# Mutating a nanobody against an archaeal SRP19

A surface that mixes charged and greasy side chains is hard to bind: covering the greasy parts also strips water from nearby charges, which then need new partners. The site studied here posed that problem, with glutamate, arginine and lysine among leucine, valine and methionine. It belongs to the signal recognition particle 19 kDa protein (SRP19) of an Archaeoglobi archaeon. All structures and binding outcomes were computational predictions, untested by experiment.

Target sequence: MSEMIVYPAYIDATLKKSEGRYIAKRHAVPDPTVEEMMRAAENLGILIEVEREKAYPRQWWKKGRLRVKKTKSKGVVLREIAEEIRKMRAQRS

Starting nanobody: QVQLVESGGGLVQVGGSLRLSCVVSGSIDPYFTNGWYRQAPGKRREMVADISSNGYISYAGSVKGRFTISRDNAKKTSYLQMNNVKPEDTGVYYCRLLYSDSYWGQGTQVTVSS

A model of the two together, with the target as the first chain:
């Protein structure tokens, strides 16, 4: 089974690509938390592990990353996680 | 406090079947990702099967077509049906609930004999 690591920076609309955002800003979400990402990945059936003490190098204060099943290309997986977070946020409003 | 208790392990002949159960108790919602892992002597613990809260199911390639994960939410119980077992299926089987953190059962031994 193929795996990939997902940092909050990868899908964070408040960051530039040079700061770690992997997907286009229009697909990203502002200030995603590892908890939102964990629930999103769980809802999508791809969550493997949450590593709460790991941080993206340029965001040491924003701890946490996921291990997820790499069921599709990296960009597609990340966009699906971001979209799920967006749906979750809309449901709470 | 969450507790996971596996049962149903034991001795089974090659080609036979065995059903494992995992009962979740405590004050936590058991509807997050529930999974079965196994560990053979001298090897790392490996995923066998899991089922997400939305019902998405994944299997390790080595057990696909032979094992089936299911759950009964009313009984807070997860099942692993093991069919056509092989010697390499021998190991300790652990129930896992991933909810904010991982919760693990104590494990139940499965031994496949020829």
């Amino acid at each position: 089974m193929s795996e990939m690591i997902v940092y909050p920076a990868y899908i964070d609309a408040t960051l530039k690509k040079s700061e770690g955002r992997y997907i286009a800003k229009r697909h990203a979400v502002p200030d995603p938390t590892v908890e939102e990402m964990m629930r999103a990945a769980e809802n999508l059936g791809i969550l493997i592990e949450v590593e709460r003490e790991k941080a993206y190098p340029r965001q040491w204060w924003k701890k946490g990353r996921l291990r997820v099943k790499k069921t599709k290309s990296k960009g597609v997986v990340l966009r699906e996680i971001a979209e799920e977070i967006r749906k979750m946020r809309a449901q709470r409003s | 406090q969450v507790q996971l208790v596996e049962s149903g392990g034991g001795l089974v002949q090659v080609g036979g079947s065995l059903r494992l159960s995992c009962v979740v108790s405590g004050s936590i919602d058991p509807y997050f990702t529930n999974g079965w892992y196994r560990q053979a002597p001298g090897k790392r613990r490996e995923m066998v099967a899991d089922i997400s809260s939305n019902g998405y199911i994944s299997y390790a390639g080595s057990v696909k077509g032979r094992f089936t994960i299911s759950r009964d939410n009313a009984k807070k119980t997860s099942y692993l049906q093991m069919n056509n077992v092989k010697p390499e299926d021998t190991g300790v089987y652990y129930c896992r609930l991933l909810y904010s953190d991982s919760y693990w059962g104590q494990g139940t031994q499965v031994t496949v004999s020829s």

Residues were numbered sequentially along each chain, not by an antibody scheme. Every mutation was in the binder, and each mutant was made from the running best, initially the starting nanobody.

## Y31V/N54R/S58N

Y31 in CDR1 grazed target E42. In CDR2, N54 hydrogen-bonded to the backbone of target N43, and S58 to target K69. Compared with the running best, the three mutations produced looser predicted binding and were dropped. The mutant could not be placed reliably. Disturbing the hydrogen bonds may have mattered, but no single mutation could be blamed.

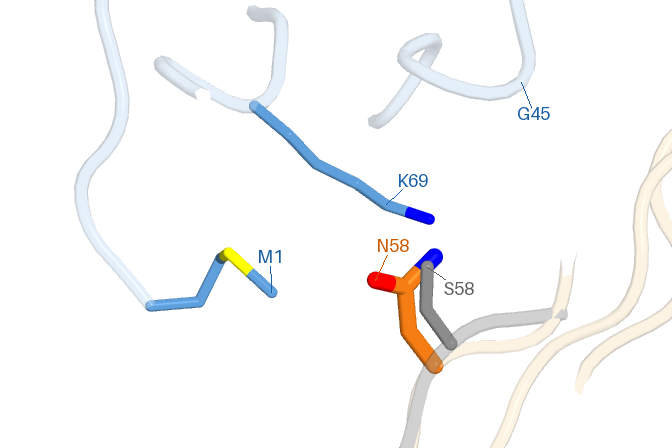
S58N with target M1, G45 and K69; in close-ups the old side chain is gray, the new one orange and target residues blue. Throughout, dashed lines are the polar contacts of just the one model drawn; the text counts only contacts that most of the models share.

## F32Y/S53T/D101A

F32 in CDR1 brushed target R39 and E42, while S53 in CDR2 hydrogen-bonded to E42 through backbone and side chain. D101 in CDR3 formed a salt bridge with target R52. This form of the binder was predicted to grip less tightly and was discarded. Its position was uncertain; the lost charge and added bulk beside E42 were both possible causes.

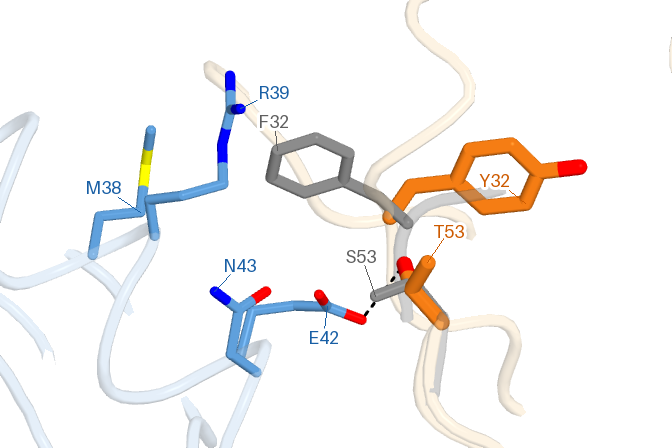
S53T and F32Y with target M38, R39, E42 and N43.

## D101S

This mutation alone replaced the aspartate paired with target R52. The modelled grip loosened, so D101 stayed. No dependable complex emerged, but a short, neutral serine was probably a poor substitute for a carboxylate facing arginine.

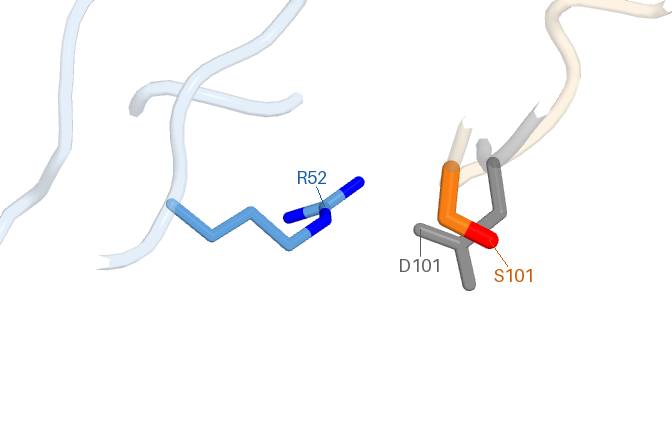
D101S with target R52.

## Y31V

Valine replaced the tyrosine that skimmed target E42. Predicted binding was about equivalent, and the running best was unchanged. V31 lightly touched target R39 and E42, suggesting that the ring contributed little. The loss with Y31V/N54R/S58N therefore probably involved its CDR2 mutations.

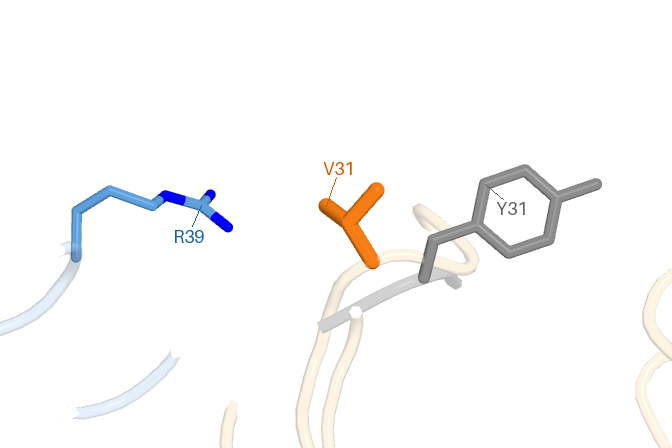
Y31V with target R39.

## S53N/R96T/S100L

S53 hydrogen-bonded to target E42. In CDR3, R96 bonded to the backbone of target I48 and paired with target E49, while S100 hydrogen-bonded to target R52. The mutant was predicted to grip far less tightly and was rejected. It had no trustworthy placement, perhaps because several polar links were disturbed at once.

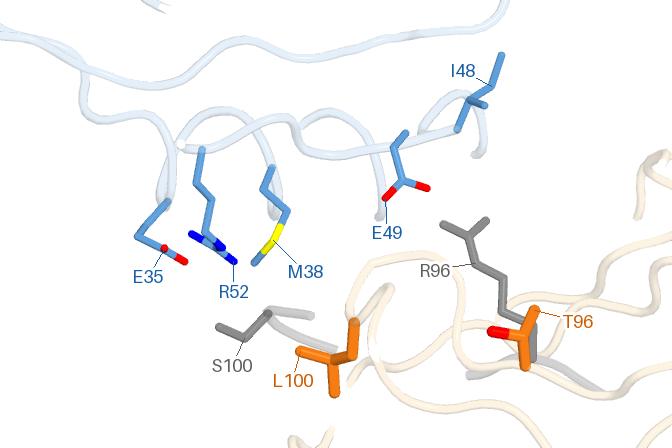
S100L and R96T, laid onto the earlier design's pose, with target E35, M38, I48, E49 and R52.

## D50V

D50 in CDR2 formed a salt bridge with target K69. The computed grip of the valine variant loosened sharply, and D50 was retained. The binding geometry was unresolved, but valine could offer the lysine neither a countercharge nor a side-chain hydrogen bond.

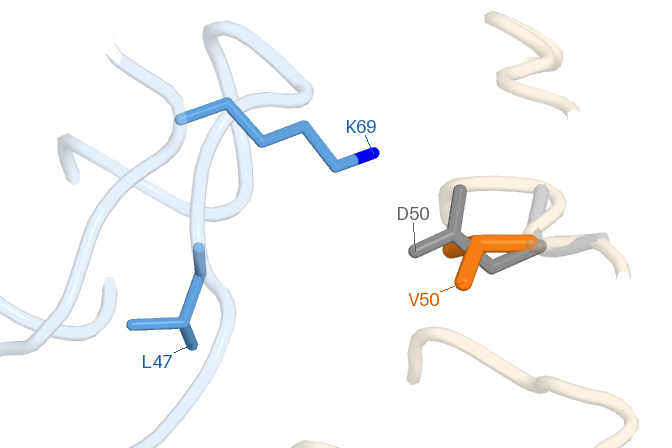
D50V, laid onto the earlier design's pose, with target L47 and K69.

## F32Y/L98V/Y99S

F32 lay at the fringe of target R39 and E42. In CDR3, L98 rested on target L47, and Y99 had no consistent partner. Together the mutations produced much tighter predicted binding, and this mutant became the running best.

Y32 grazed target E42, V98 still met L47, and S99 brushed target M38, L47 and V50. Binder Y31 also settled against target R39. Smaller CDR3 side chains may have let the loop sit more comfortably, although this mutant could not apportion the credit.

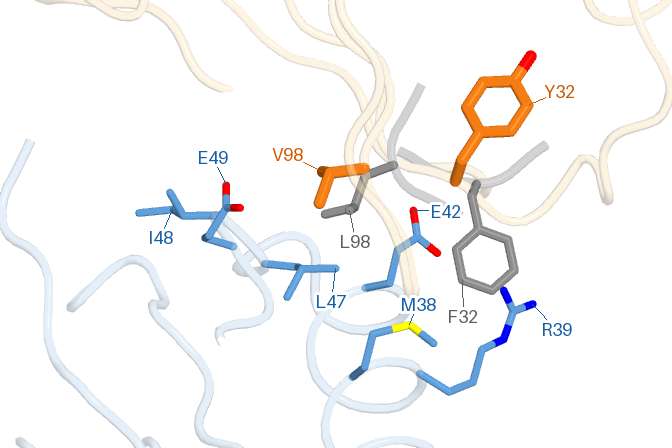
L98V and F32Y with target M38, R39, E42, L47, I48 and E49.

## Y32R/S53T/S100K

Y32 skimmed target E42, S53 hydrogen-bonded to it, and the S100 backbone bonded to target R52. This form was expected to grip far less tightly and was set aside. It could not be positioned with confidence. New positive charges near target R39 and R52 may have been repelled, or threonine may have crowded E42.

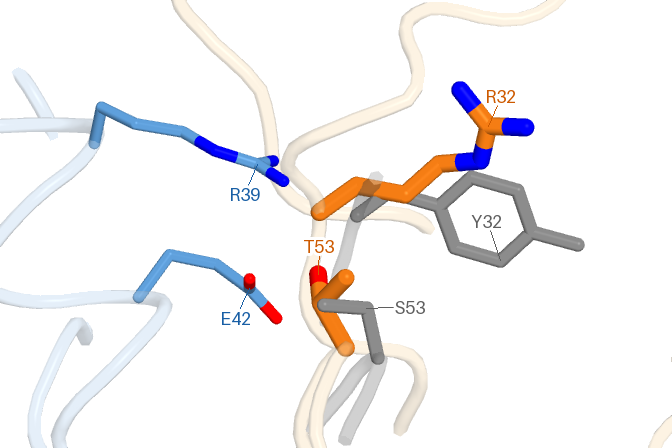
S53T and Y32R, laid onto the earlier design's pose, with target R39 and E42.

## S58N

Asparagine replaced the serine hydrogen-bonded to target K69. The predicted grip loosened, and serine stayed. N58 leaned against K69 and bonded instead to the backbone of target G45. Elsewhere, binder S52 met target E42, and binder S100 added a hydrogen bond to target R52. These gains apparently did not make up for the lost bond to the lysine.

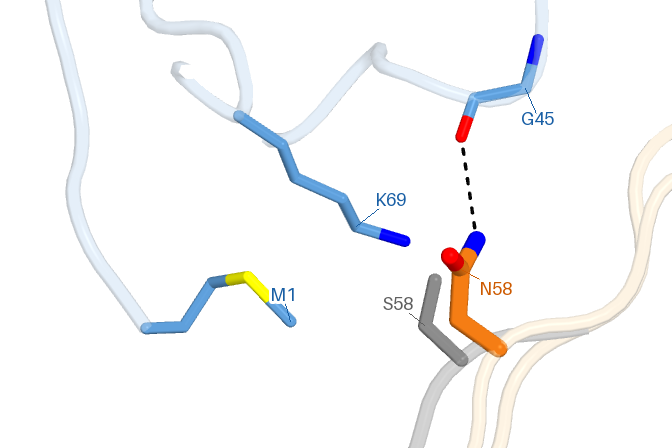
S58N with target M1, G45 and K69.

## V98G

V98 lay against target L47. Glycine here produced much looser predicted binding and was not adopted. No reliable complex was obtained. Removing the side chain probably uncovered L47 and may have made CDR3 more flexible.

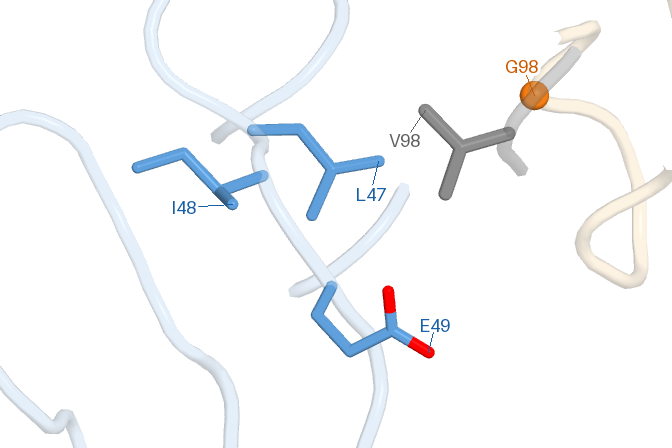
V98G, laid onto the earlier design's pose, with target L47, I48 and E49.

## Y56I

Y56 in CDR2 covered target L44 and G45. The isoleucine form was predicted to grip more tightly and became the running best. I56 touched the same residues, so the contacts alone did not explain the gain. A compact aliphatic side chain may have fitted this patch better than a phenol ring.

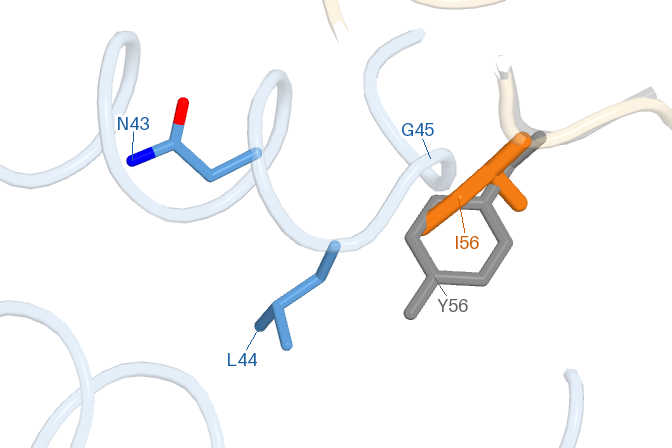
Y56I with target N43, L44 and G45.

## Y32F

This reversion removed the hydroxyl from Y32, which had only glancing contact with target E42. The modelled grip loosened, and tyrosine was kept. F32 made the same light contact, leaving the cause unclear. The result did suggest that F32Y had contributed to the earlier gain.

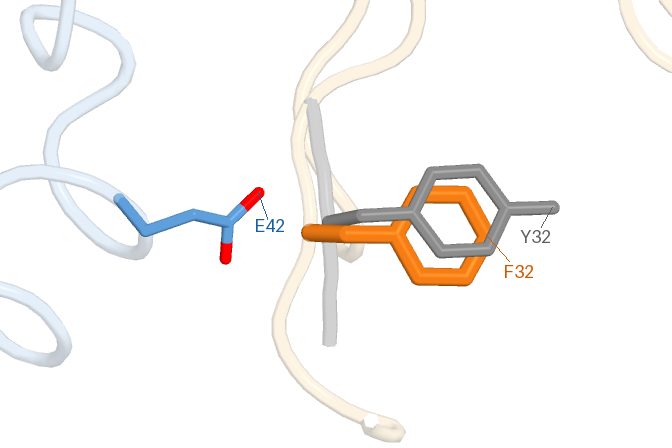
Y32F with target E42.

## S58H/R96S/D101Q

S58 bonded to target K69, R96 engaged target I48 and E49, and D101 at this stage only grazed target R52. The mutations produced far looser predicted binding and were discarded. The mutant's placement was uncertain. Losing the R96 salt bridge was one plausible cause, but the effects could not be separated.

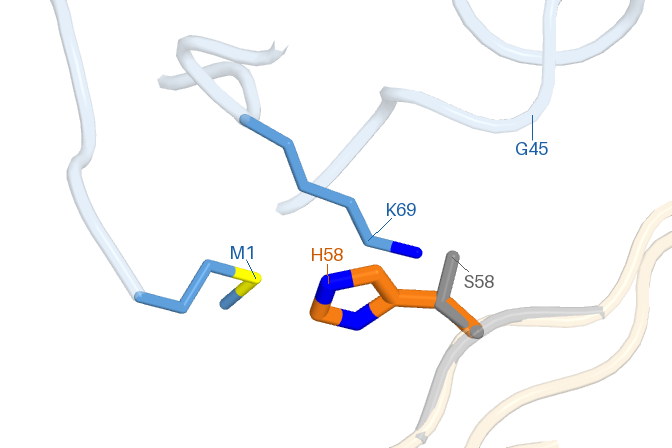
S58H, laid onto the earlier design's pose, with target M1, G45 and K69.

## S52T

Binder S52 in CDR2 sat against target E42. The threonine form was predicted to grip much less tightly, so serine remained. No credible binding geometry was found. Threonine keeps the hydroxyl but adds a methyl group, for which there may have been no room.

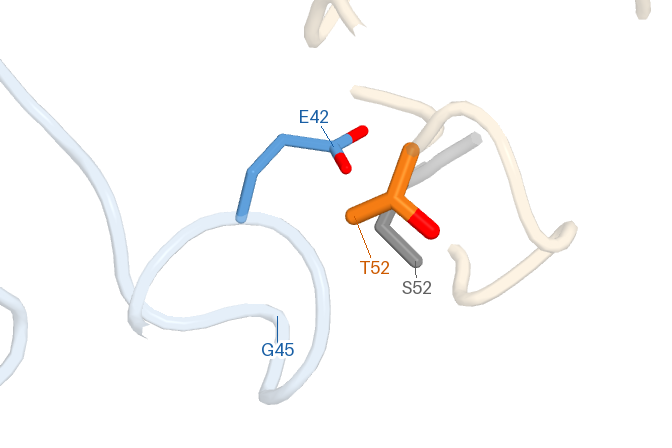
S52T with target E42 and G45.

## S100L

S100 hydrogen-bonded through its backbone to target R52. The computed grip of the leucine variant tightened, making it the running best. L100 lay against target E35 and M38 instead. Binder Y31 gained contact with target N43 and binder S102 bonded to target E49, while binder T33 lost its backbone bond to target E42.

Covering the methionine and the aliphatic stem of the glutamate probably outweighed the lost bonds. The earlier loss with S53N/R96T/S100L thus more likely arose from its other mutations, although the background differed.

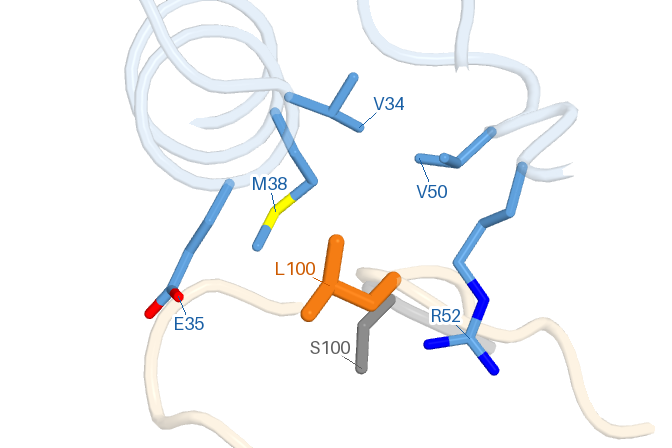
S100L with target V34, E35, M38, V50 and R52.

## T33Y

The side chain of T33 in CDR1 hydrogen-bonded to target E42. Tyrosine produced much looser predicted binding and was rejected. Y33 reached target L47 but bonded to E42 only through its backbone. Binder L100 gained a backbone bond to target R52, while binder N54 lost its packing against target N43. The ring probably cost a well-placed hydroxyl and shifted its neighbours.

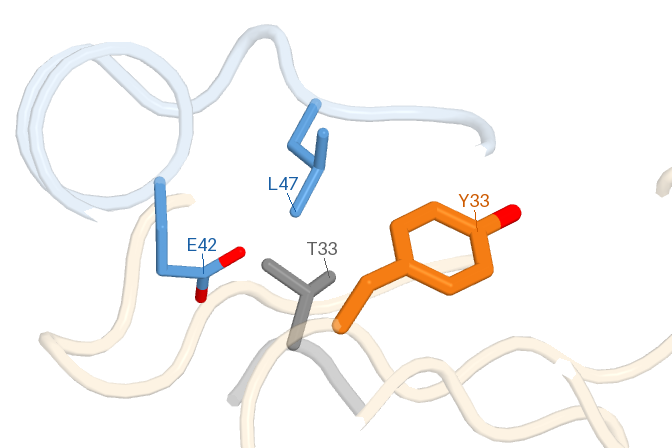
T33Y with target E42 and L47.

## Y31V in the updated background

By now Y31 lay against target R39, E42, N43 and M88. The valine form was predicted to grip about as tightly and was not carried forward. V31 retained R39 and E42, suggesting that the ring's reach to N43 and M88 added little.

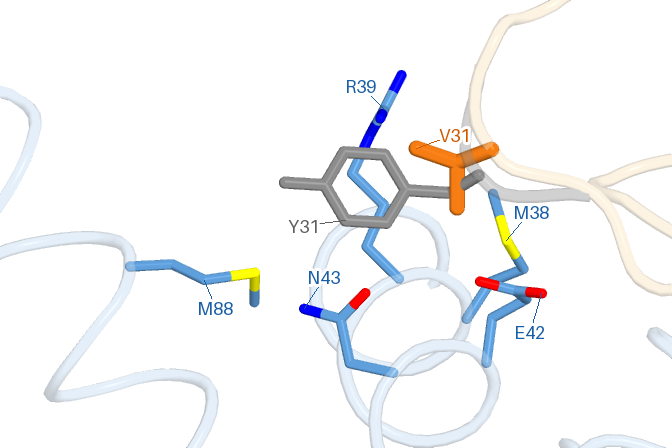
Y31V with target M38, R39, E42, N43 and M88.

## N54Y/L100M/D101K

N54 touched target N43 and bonded to its backbone, L100 covered target E35 and M38, and D101 paired with target R52. The predicted grip loosened greatly, and the mutant was dropped. The binder adopted a different pose, with Y54 on target E80 and E83, M100 on target R26, and K101 without a lasting partner. Reversing the charge opposite R52 may have helped to dislodge it, though no mutation was isolated.

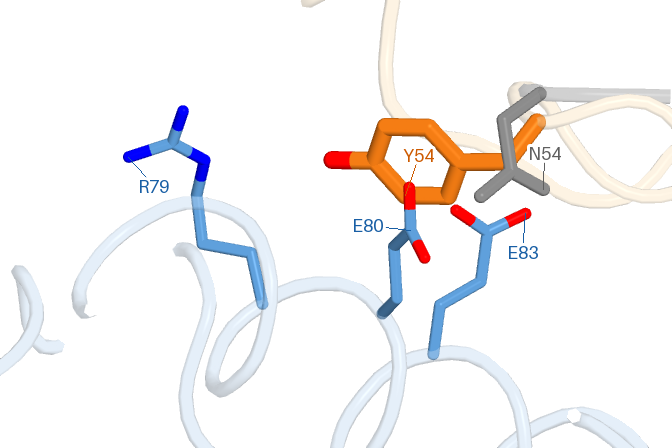
N54Y with target R79, E80 and E83, the old binder laid onto the new pose.

## R96I

R96 hydrogen-bonded to the backbone of target I48 and formed a salt bridge with target E49. Isoleucine produced far looser predicted binding, and arginine stayed. The mutant could not be placed with any certainty. Isoleucine could supply neither interaction, which probably explained the loss and matched the declines in the mutants carrying R96T or R96S.

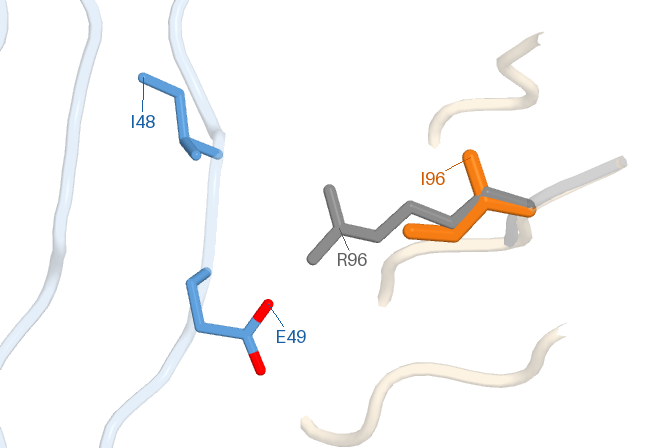
R96I, laid onto the earlier design's pose, with target I48 and E49.

## The resulting design

The overall best carried F32Y/Y56I/L98V/Y99S/S100L. It was predicted to bind far more tightly than the starting nanobody, with a confidently modelled interface.

Final sequence: QVQLVESGGGLVQVGGSLRLSCVVSGSIDPYYTNGWYRQAPGKRREMVADISSNGIISYAGSVKGRFTISRDNAKKTSYLQMNNVKPEDTGVYYCRLVSLDSYWGQGTQVTVSS

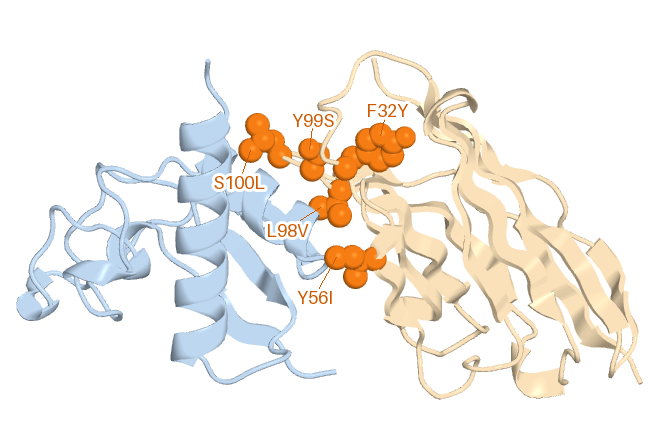
The whole final complex, with the target pale blue, the binder pale orange and side chains that differ from the start as orange spheres.

## What the predictions favored

The predictions favored complementary charges, with binder D50 facing target K69, R96 facing E49 and the I48 backbone, and D101 facing R52. They also favored small hydroxyl side chains, with binder T33, S52 and S53 around target E42 and S58 at K69. Binder N54 bonded to the backbone of target N43, although the evidence for N54 and S53 came only from combined mutations.

Aliphatic side chains suited the less polar patches: binder I56 on target L44 and G45, V98 on L47, and L100 on M38 and E35. Tyrosine was preferred to phenylalanine at binder position 32, position 31 accepted tyrosine or valine, and S99 was never tested alone. The changes to avoid, by these predictions, were removing the paired charges, enlarging the small residues around target E42 and K69, and stripping away the side chain that covered target L47.